The binder covers a mostly helical surface of a DNA alkylation repair enzyme from the Terrabacteria group, where leucine, methionine and aromatic side chains lie among charged ones. It is a 65-residue minibinder with two helices. All structures and binding outcomes described here come from computation, and none has been measured.

Target sequence: MDTKILLKLLEDQADPAKVPAMEAYMKNKFSLLGVQKPILKKIEREFFKSFIKNPIDWTFVEECWQQPYREFQYIAMDYLDKKKKELRPEDFPKLKELA

Starting binder sequence: SSSSFKDILKEELEALLDKLPELVKKIKKAKKKKGGKKKKAKEREKIYQKLLSKAIKVLKKMIQQ

In the starting model, the binder's first helix lies along target Pro89, Phe92, Lys96 and Ala99. Its second helix runs from target Leu87 past Met77 to Trp65 and Tyr74. Every substitution below is in the binder, and each round is built on and compared with the best design so far.

Round 1 makes Leu52Asp/Ile63Tyr, and computed binding goes down sharply. Binder Leu52 originally touches target Leu87, while Ile63 sits among target Trp65, Arg70, Gln73, Tyr74 and Met77. The variant cannot be placed reliably on the target. A carboxylate beside a leucine or a bulky ring in a crowded site could each be responsible.

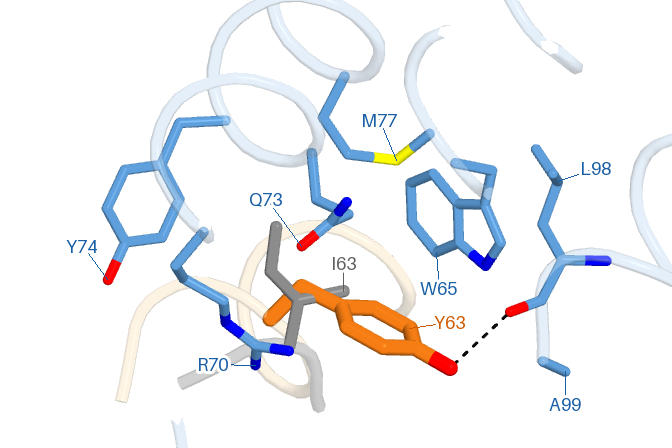
Ile63Tyr with target Trp65, Arg70, Gln73, Tyr74 and Met77, in the close-up colours of gray for the old side chain, orange for the new and blue for the target. The close-ups each come from a single predicted structure, whose polar contacts are dashed; the text follows the consensus of the predictions, so the two can differ.

In round 2, Leu17Val/Leu59Pro is predicted to be very harmful. The replaced leucines contact target Lys96 (from position 17) and Met77, Leu98 and Ala99 (from position 59), and no dependable complex emerges without them. Proline lacks the amide hydrogen that a helix needs, which makes it the likelier cause, although the shorter valine may contribute.

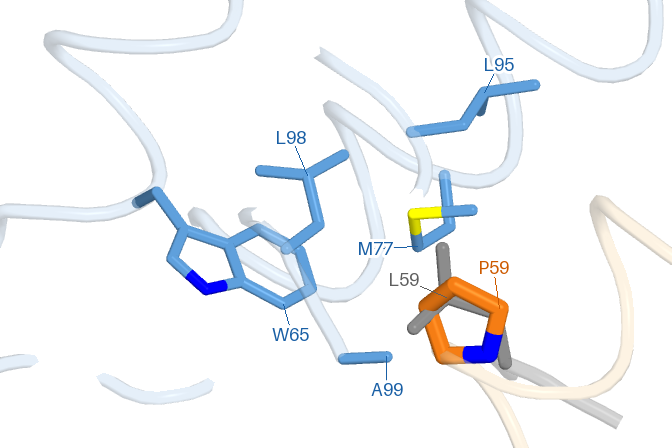
Leu59Pro with target Trp65, Met77, Leu95, Leu98 and Ala99.

Ile56Pro/Leu59Lys, in round 3, is far inferior by the score, and its binding mode is uncertain. Binder Ile56 normally rests against target Met77, Leu80, Asp81 and Leu87, with Leu59 covering the adjoining nonpolar surface. The pair probably distorts the second helix while bringing a charge to a site poorly able to accommodate it.

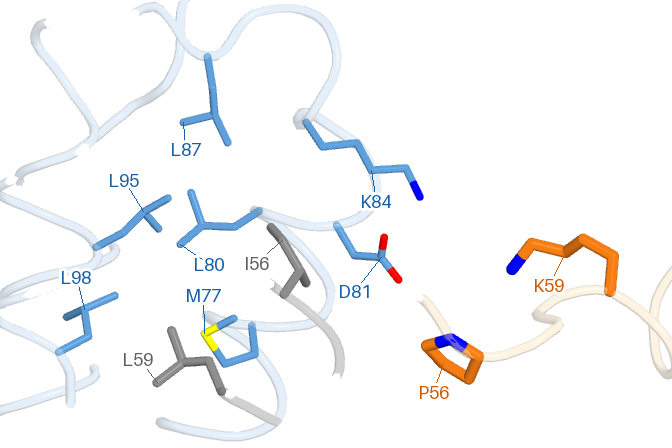
Ile56Pro/Leu59Lys, laid onto the earlier design's pose, with target Met77, Leu80, Leu87, Leu95 and Leu98.

Round 4 introduces Leu20Tyr/Ile63Tyr, and computed binding goes down. Tyrosines replace the aliphatic side chains that meet target Phe92 and the site around Trp65 and Tyr74, leaving no trustworthy placement. Both variants containing Ile63Tyr lose ground, which suggests limited room at position 63, but the substitution is never tested alone.

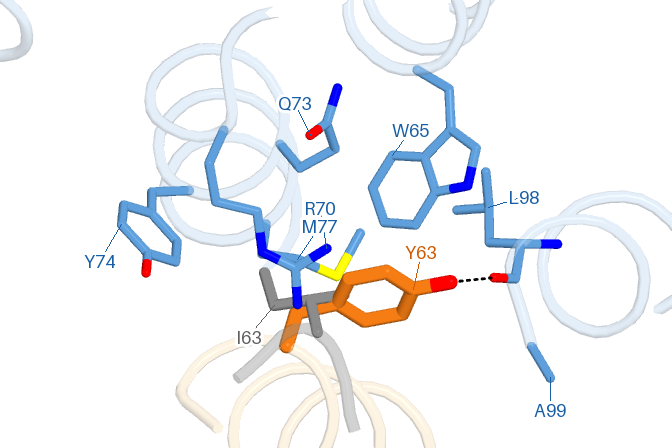
Ile63Tyr with target Trp65, Arg70, Gln73, Tyr74 and Met77.

With Ile56Arg/Lys60Tyr in round 5, computed binding falls steeply. The model no longer settles on a convincing complex. Arginine brings a long, charged side chain to the patch around target Leu80 and Leu87, where burying it is likely to be costly. Tyrosine also removes the salt bridges from binder Lys60 to target Asp78 and Asp81.

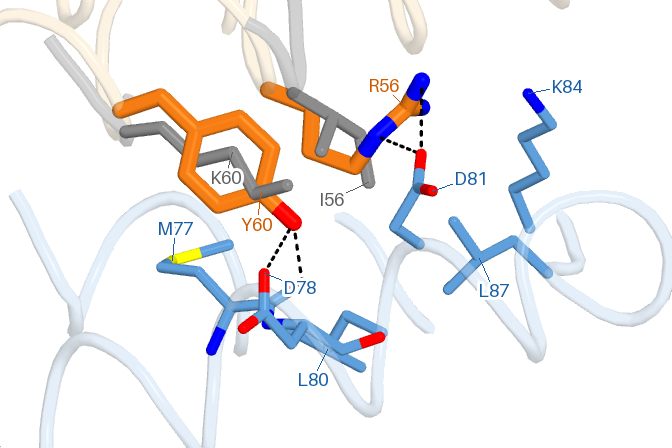
Ile56Arg/Lys60Tyr with target Met77, Asp78, Leu80, Asp81 and Leu87.

Round 6, Ile56Val/Gln65Asp, is predicted to be harmless but brings no clear gain. Valine keeps target Leu80 and picks up Leu95, while giving up Met77, Asp81 and Leu87. At the binder's C-terminus, Gln65 only grazes target Met26, whereas Asp65 contacts Met26 and Phe30, pairs with Arg70 and hydrogen-bonds to Tyr74. These polar gains may offset the smaller side chain at 56, or both changes may matter little.

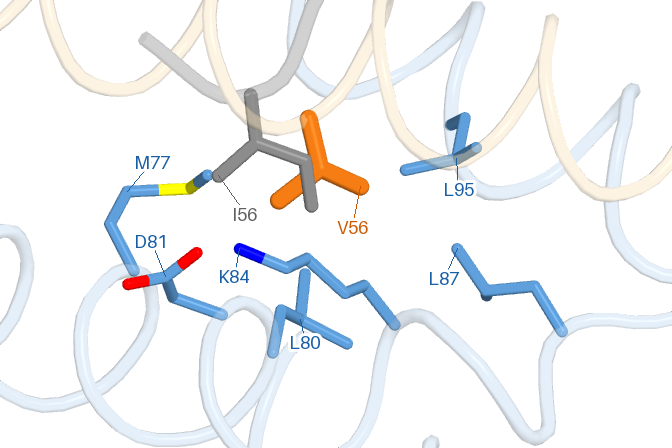
Ile56Val with target Met77, Leu80, Asp81, Leu87 and Leu95.

Leu52Phe/Lys60Glu leaves computed binding about level in round 7. The ring at binder position 52 extends the original contact with target Leu87 to Arg88, Phe92 and Leu95. Glu60 still touches target Met77, but places a negative charge near Asp78 and Asp81, where lysine forms salt bridges. Wider packing may balance this repulsion, though neither effect is isolated.

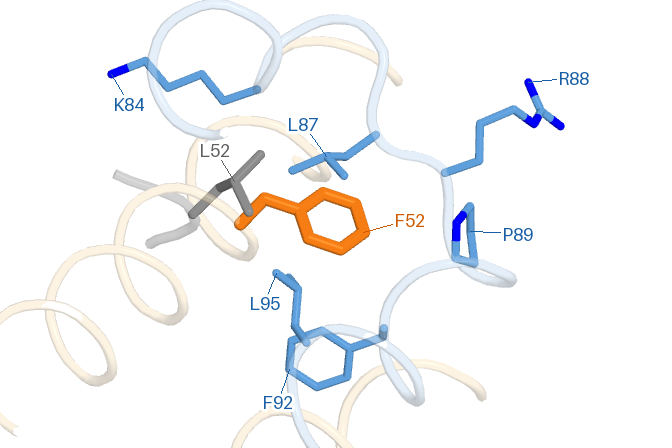
Leu52Phe with target Leu87, Arg88, Phe92 and Leu95.

In round 8, Ser53Tyr/Leu59Val is neither superior nor inferior by the score. Binder Tyr53 lies against target Lys84, which serine scarcely reaches. Val59 retains target Met77 and meets Trp65, but loses Leu98 and Ala99. Position 59 thus appears to tolerate a smaller side chain that remains nonpolar, at least alongside Tyr53.

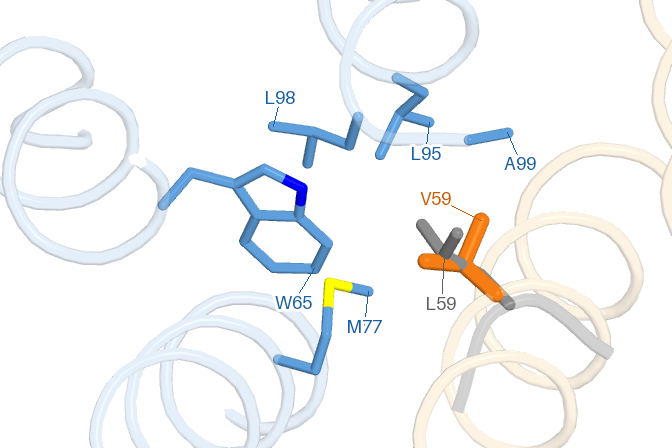
Leu59Val with target Trp65, Met77, Leu98 and Ala99.

Round 9 brings Leu17Tyr/Ile56Asp, which is predicted to be strongly harmful. No reliable arrangement of the two chains is found. Aspartate at binder position 56 would face target Leu80 and Leu87 and lie close to Asp81, plausibly combining the cost of shedding water with charge repulsion. The effect of tyrosine beside target Lys96 cannot be separated from this.

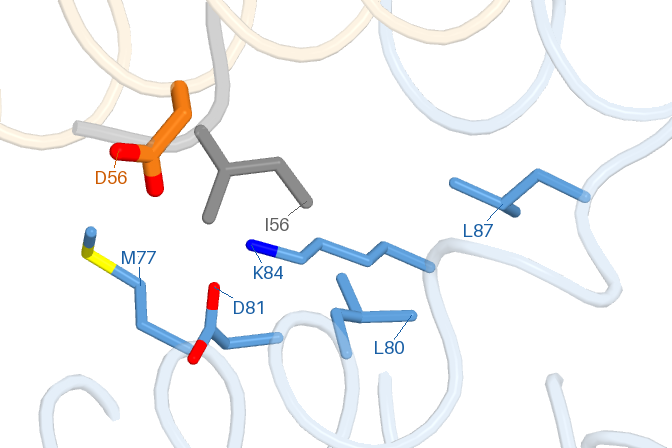
Ile56Asp with target Met77, Leu80, Asp81 and Leu87.

For Leu52Phe/Leu59Phe in round 10, computed binding is essentially unchanged. Binder Phe52 again spreads across target Leu87, Arg88, Phe92 and Leu95. Phe59 keeps the leucine's contacts with target Met77, Leu98 and Ala99 and adds Trp65 and Leu95. Both rings fit, and the contacts do not explain why the extra coverage yields nothing.

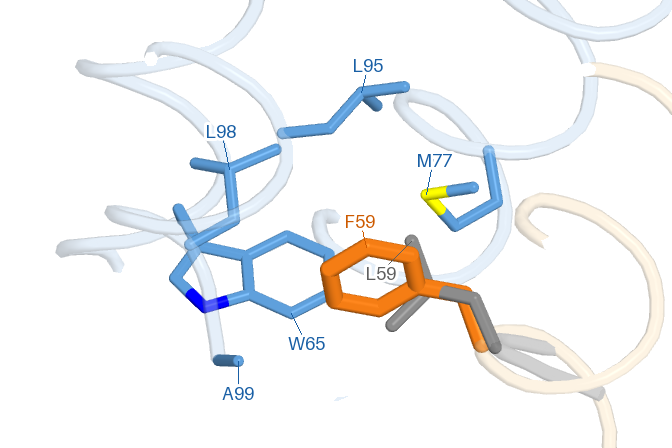
Leu59Phe with target Trp65, Met77, Leu95, Leu98 and Ala99.

Round 11 makes Ser2Asp/Ile56Leu, and computed binding goes up. Binder Ser2 has no stable partner, whereas Asp2 forms a salt bridge with target Lys29. Leu56 keeps target Leu87 and exchanges Met77, Leu80 and Asp81 for Lys84 and Leu95. Binder Glu14, Pro21 and Gln49 also gain contact with target Lys96, Pro89 and Lys85, respectively. The new charge pair or leucine's greater helix propensity could account for the gain. Both substitutions are carried forward.

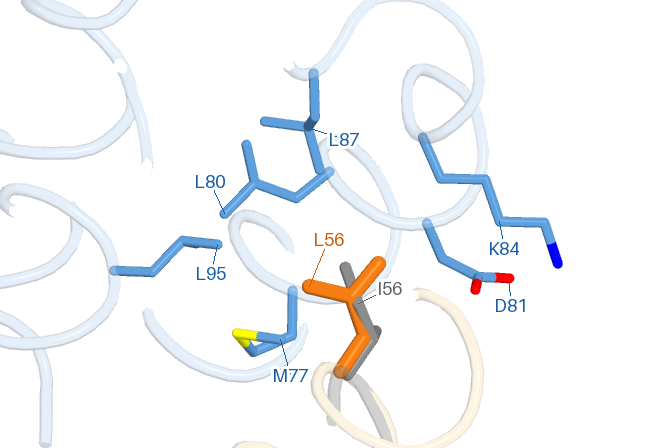
Ile56Leu with target Met77, Leu80, Asp81, Lys84, Leu87 and Leu95.

Val24Asp/Leu56Phe, in round 12, is superior by the score. Binder Asp24 preserves valine's contact with target Pro89 and adds a salt bridge to Arg88, which binder Glu45 and Tyr48 now engage as well. Phe56 keeps target Lys84, Leu87 and Leu95 and also reaches Met77, Leu80 and Asp81. The gains seem to outweigh the contacts lost by binder Pro21, Lys60 and Ile63 with target Phe92, Asp78 and Gln73, respectively. This variant becomes the best design so far.

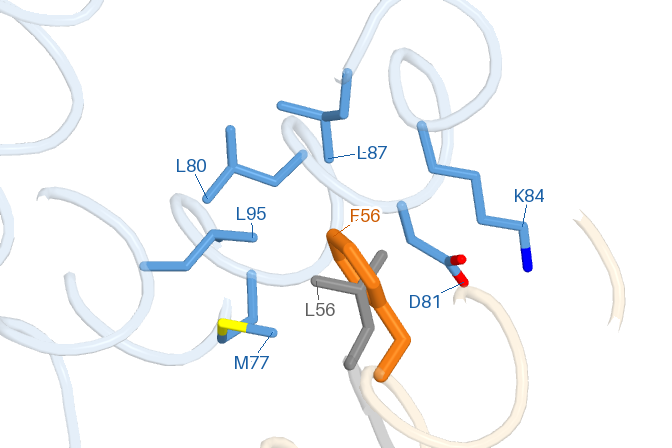
Leu56Phe with target Met77, Leu80, Asp81, Lys84, Leu87 and Leu95.

In round 13, Pro21Leu/Lys60Tyr is predicted to be neutral and is not kept. Binder Leu21 only brushes target Pro89 and Phe92, whereas proline sits against Pro89. Tyr60 trades the salt bridge to target Asp81 for hydrogen bonds to Asp78 and the backbone of Met77 and Asp78, while touching Met77 and Asp81. Elsewhere, binder Asp24 and Glu45 lose their salt bridges to target Arg88. The tolerance of Tyr60 here points to Arg56 as the main problem in round 5, although the backgrounds differ.

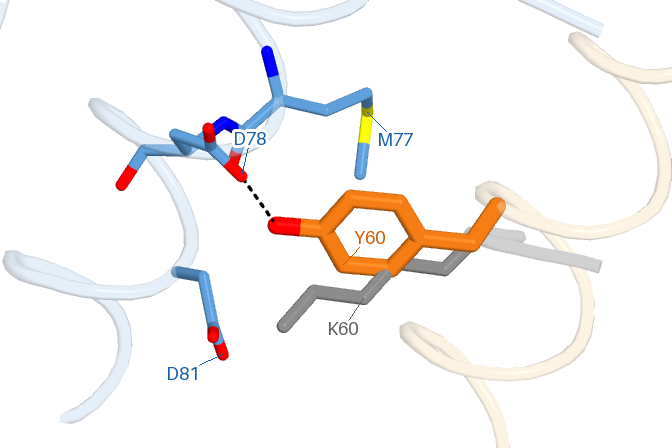
Lys60Tyr with target Met77, Asp78 and Asp81.

Round 14 combines Leu52Arg/Phe56Tyr, and computed binding drops a long way. Binder Leu52 at this stage contacts target Lys84, Leu87 and Phe92, next to Phe56, and the variant has no credible docked position. Arginine would bring positive charge to a largely nonpolar site bordered by target Lys84, and the tyrosine hydroxyl might be buried without a partner. Either could be enough.

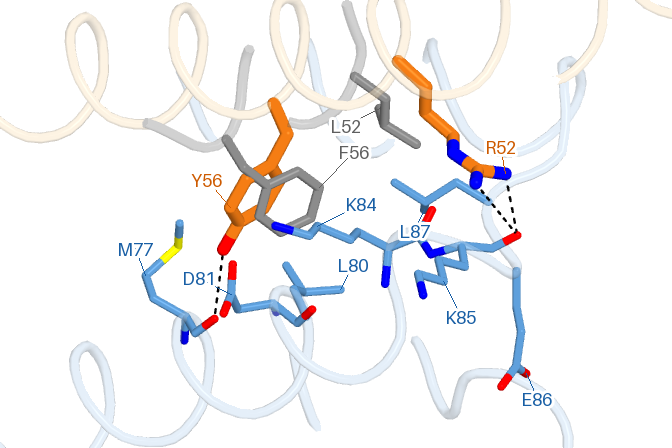
Leu52Arg/Phe56Tyr with target Met77, Leu80, Asp81, Lys84 and Leu87.

Leu52Val/Phe56Leu is predicted to be helpful in round 15, and both substitutions are retained. Binder Val52 touches only target Leu87, and Leu56 narrows the ring's broad footprint to Leu80 and Leu87. Binder Ile63 regains target Gln73. The shrinking contacts do not readily explain the gain, though smaller side chains may let the helix seat more comfortably. Because Phe56 proves dispensable while Asp24 remains, the result also hints that Asp24 contributes to the gain in round 12.

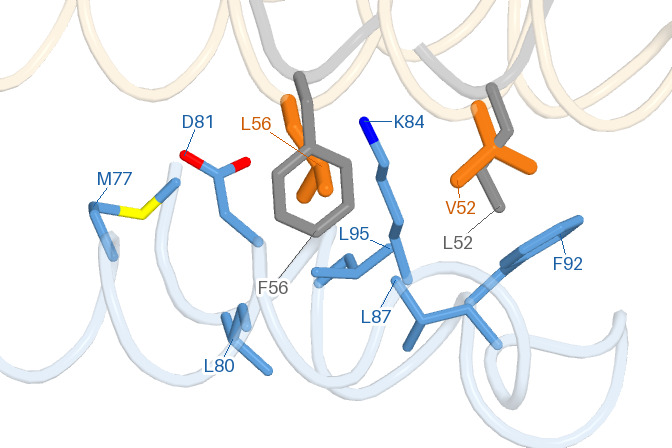
Leu52Val/Phe56Leu with target Leu80, Lys84, Leu87, Phe92 and Leu95.

In round 16, Lys26Arg/Gln64Asn leaves computed binding much as it was and is not adopted. Neither lysine nor arginine at binder position 26 has a lasting contact with the target. Binder Asn64 hydrogen-bonds to target Arg70, where Gln64 makes only a glancing contact with Phe30. A bond at the end of the helix probably competes with water and adds little.

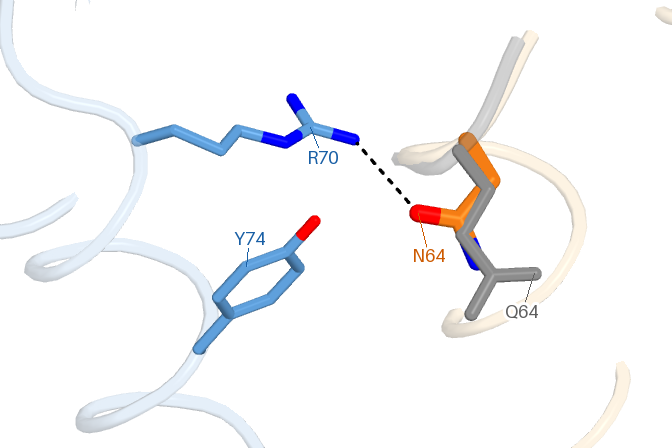
Gln64Asn with target Arg70 and Tyr74.

The best design overall is that of round 15, which differs from the start by Ser2Asp/Val24Asp/Leu52Val/Ile56Leu. It is far superior to the starting design by the score, and its interface is modelled with confidence. The salt bridge from binder Asp2 to target Lys29 is not among its final contacts, so that substitution's role remains uncertain.

Final binder sequence: SDSSFKDILKEELEALLDKLPELDKKIKKAKKKKGGKKKKAKEREKIYQKLVSKALKVLKKMIQQ

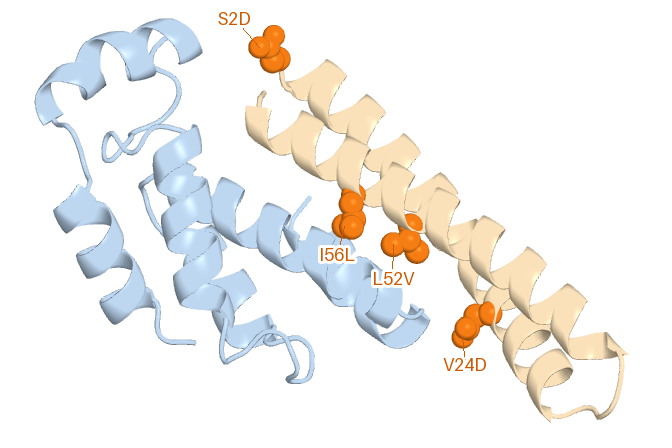
The whole final complex, with the target in pale blue, the binder in pale orange and the side chains that differ from the start as orange spheres.

For this target, the predictions favor a nonpolar stripe along the binder's second helix. Val52 and Leu56 cover target Leu87 and Leu80, Leu59 meets Met77, Leu98 and Ala99, and Ile63 sits against Trp65, Gln73 and Tyr74. Aliphatic side chains suffice, and phenylalanine is accommodated at 52, 56 and 59 without being required. On the first helix, Leu17 and Leu20 cover target Phe92, and Pro21 meets Pro89.

Around this core, the favored design offers complementary charges. Binder Asp24 and Glu45 pair with target Arg88, Asp18 with Lys96, and Lys60 with Asp81, although position 60 also accepts glutamate or tyrosine in the pairs tested. The predictions disfavor charged residues at 52, 56 or 59, proline at 56 or 59, and tyrosine at 56 or 63, with the caution that each appears only alongside another substitution. A larger contact area does not by itself ensure better computed binding.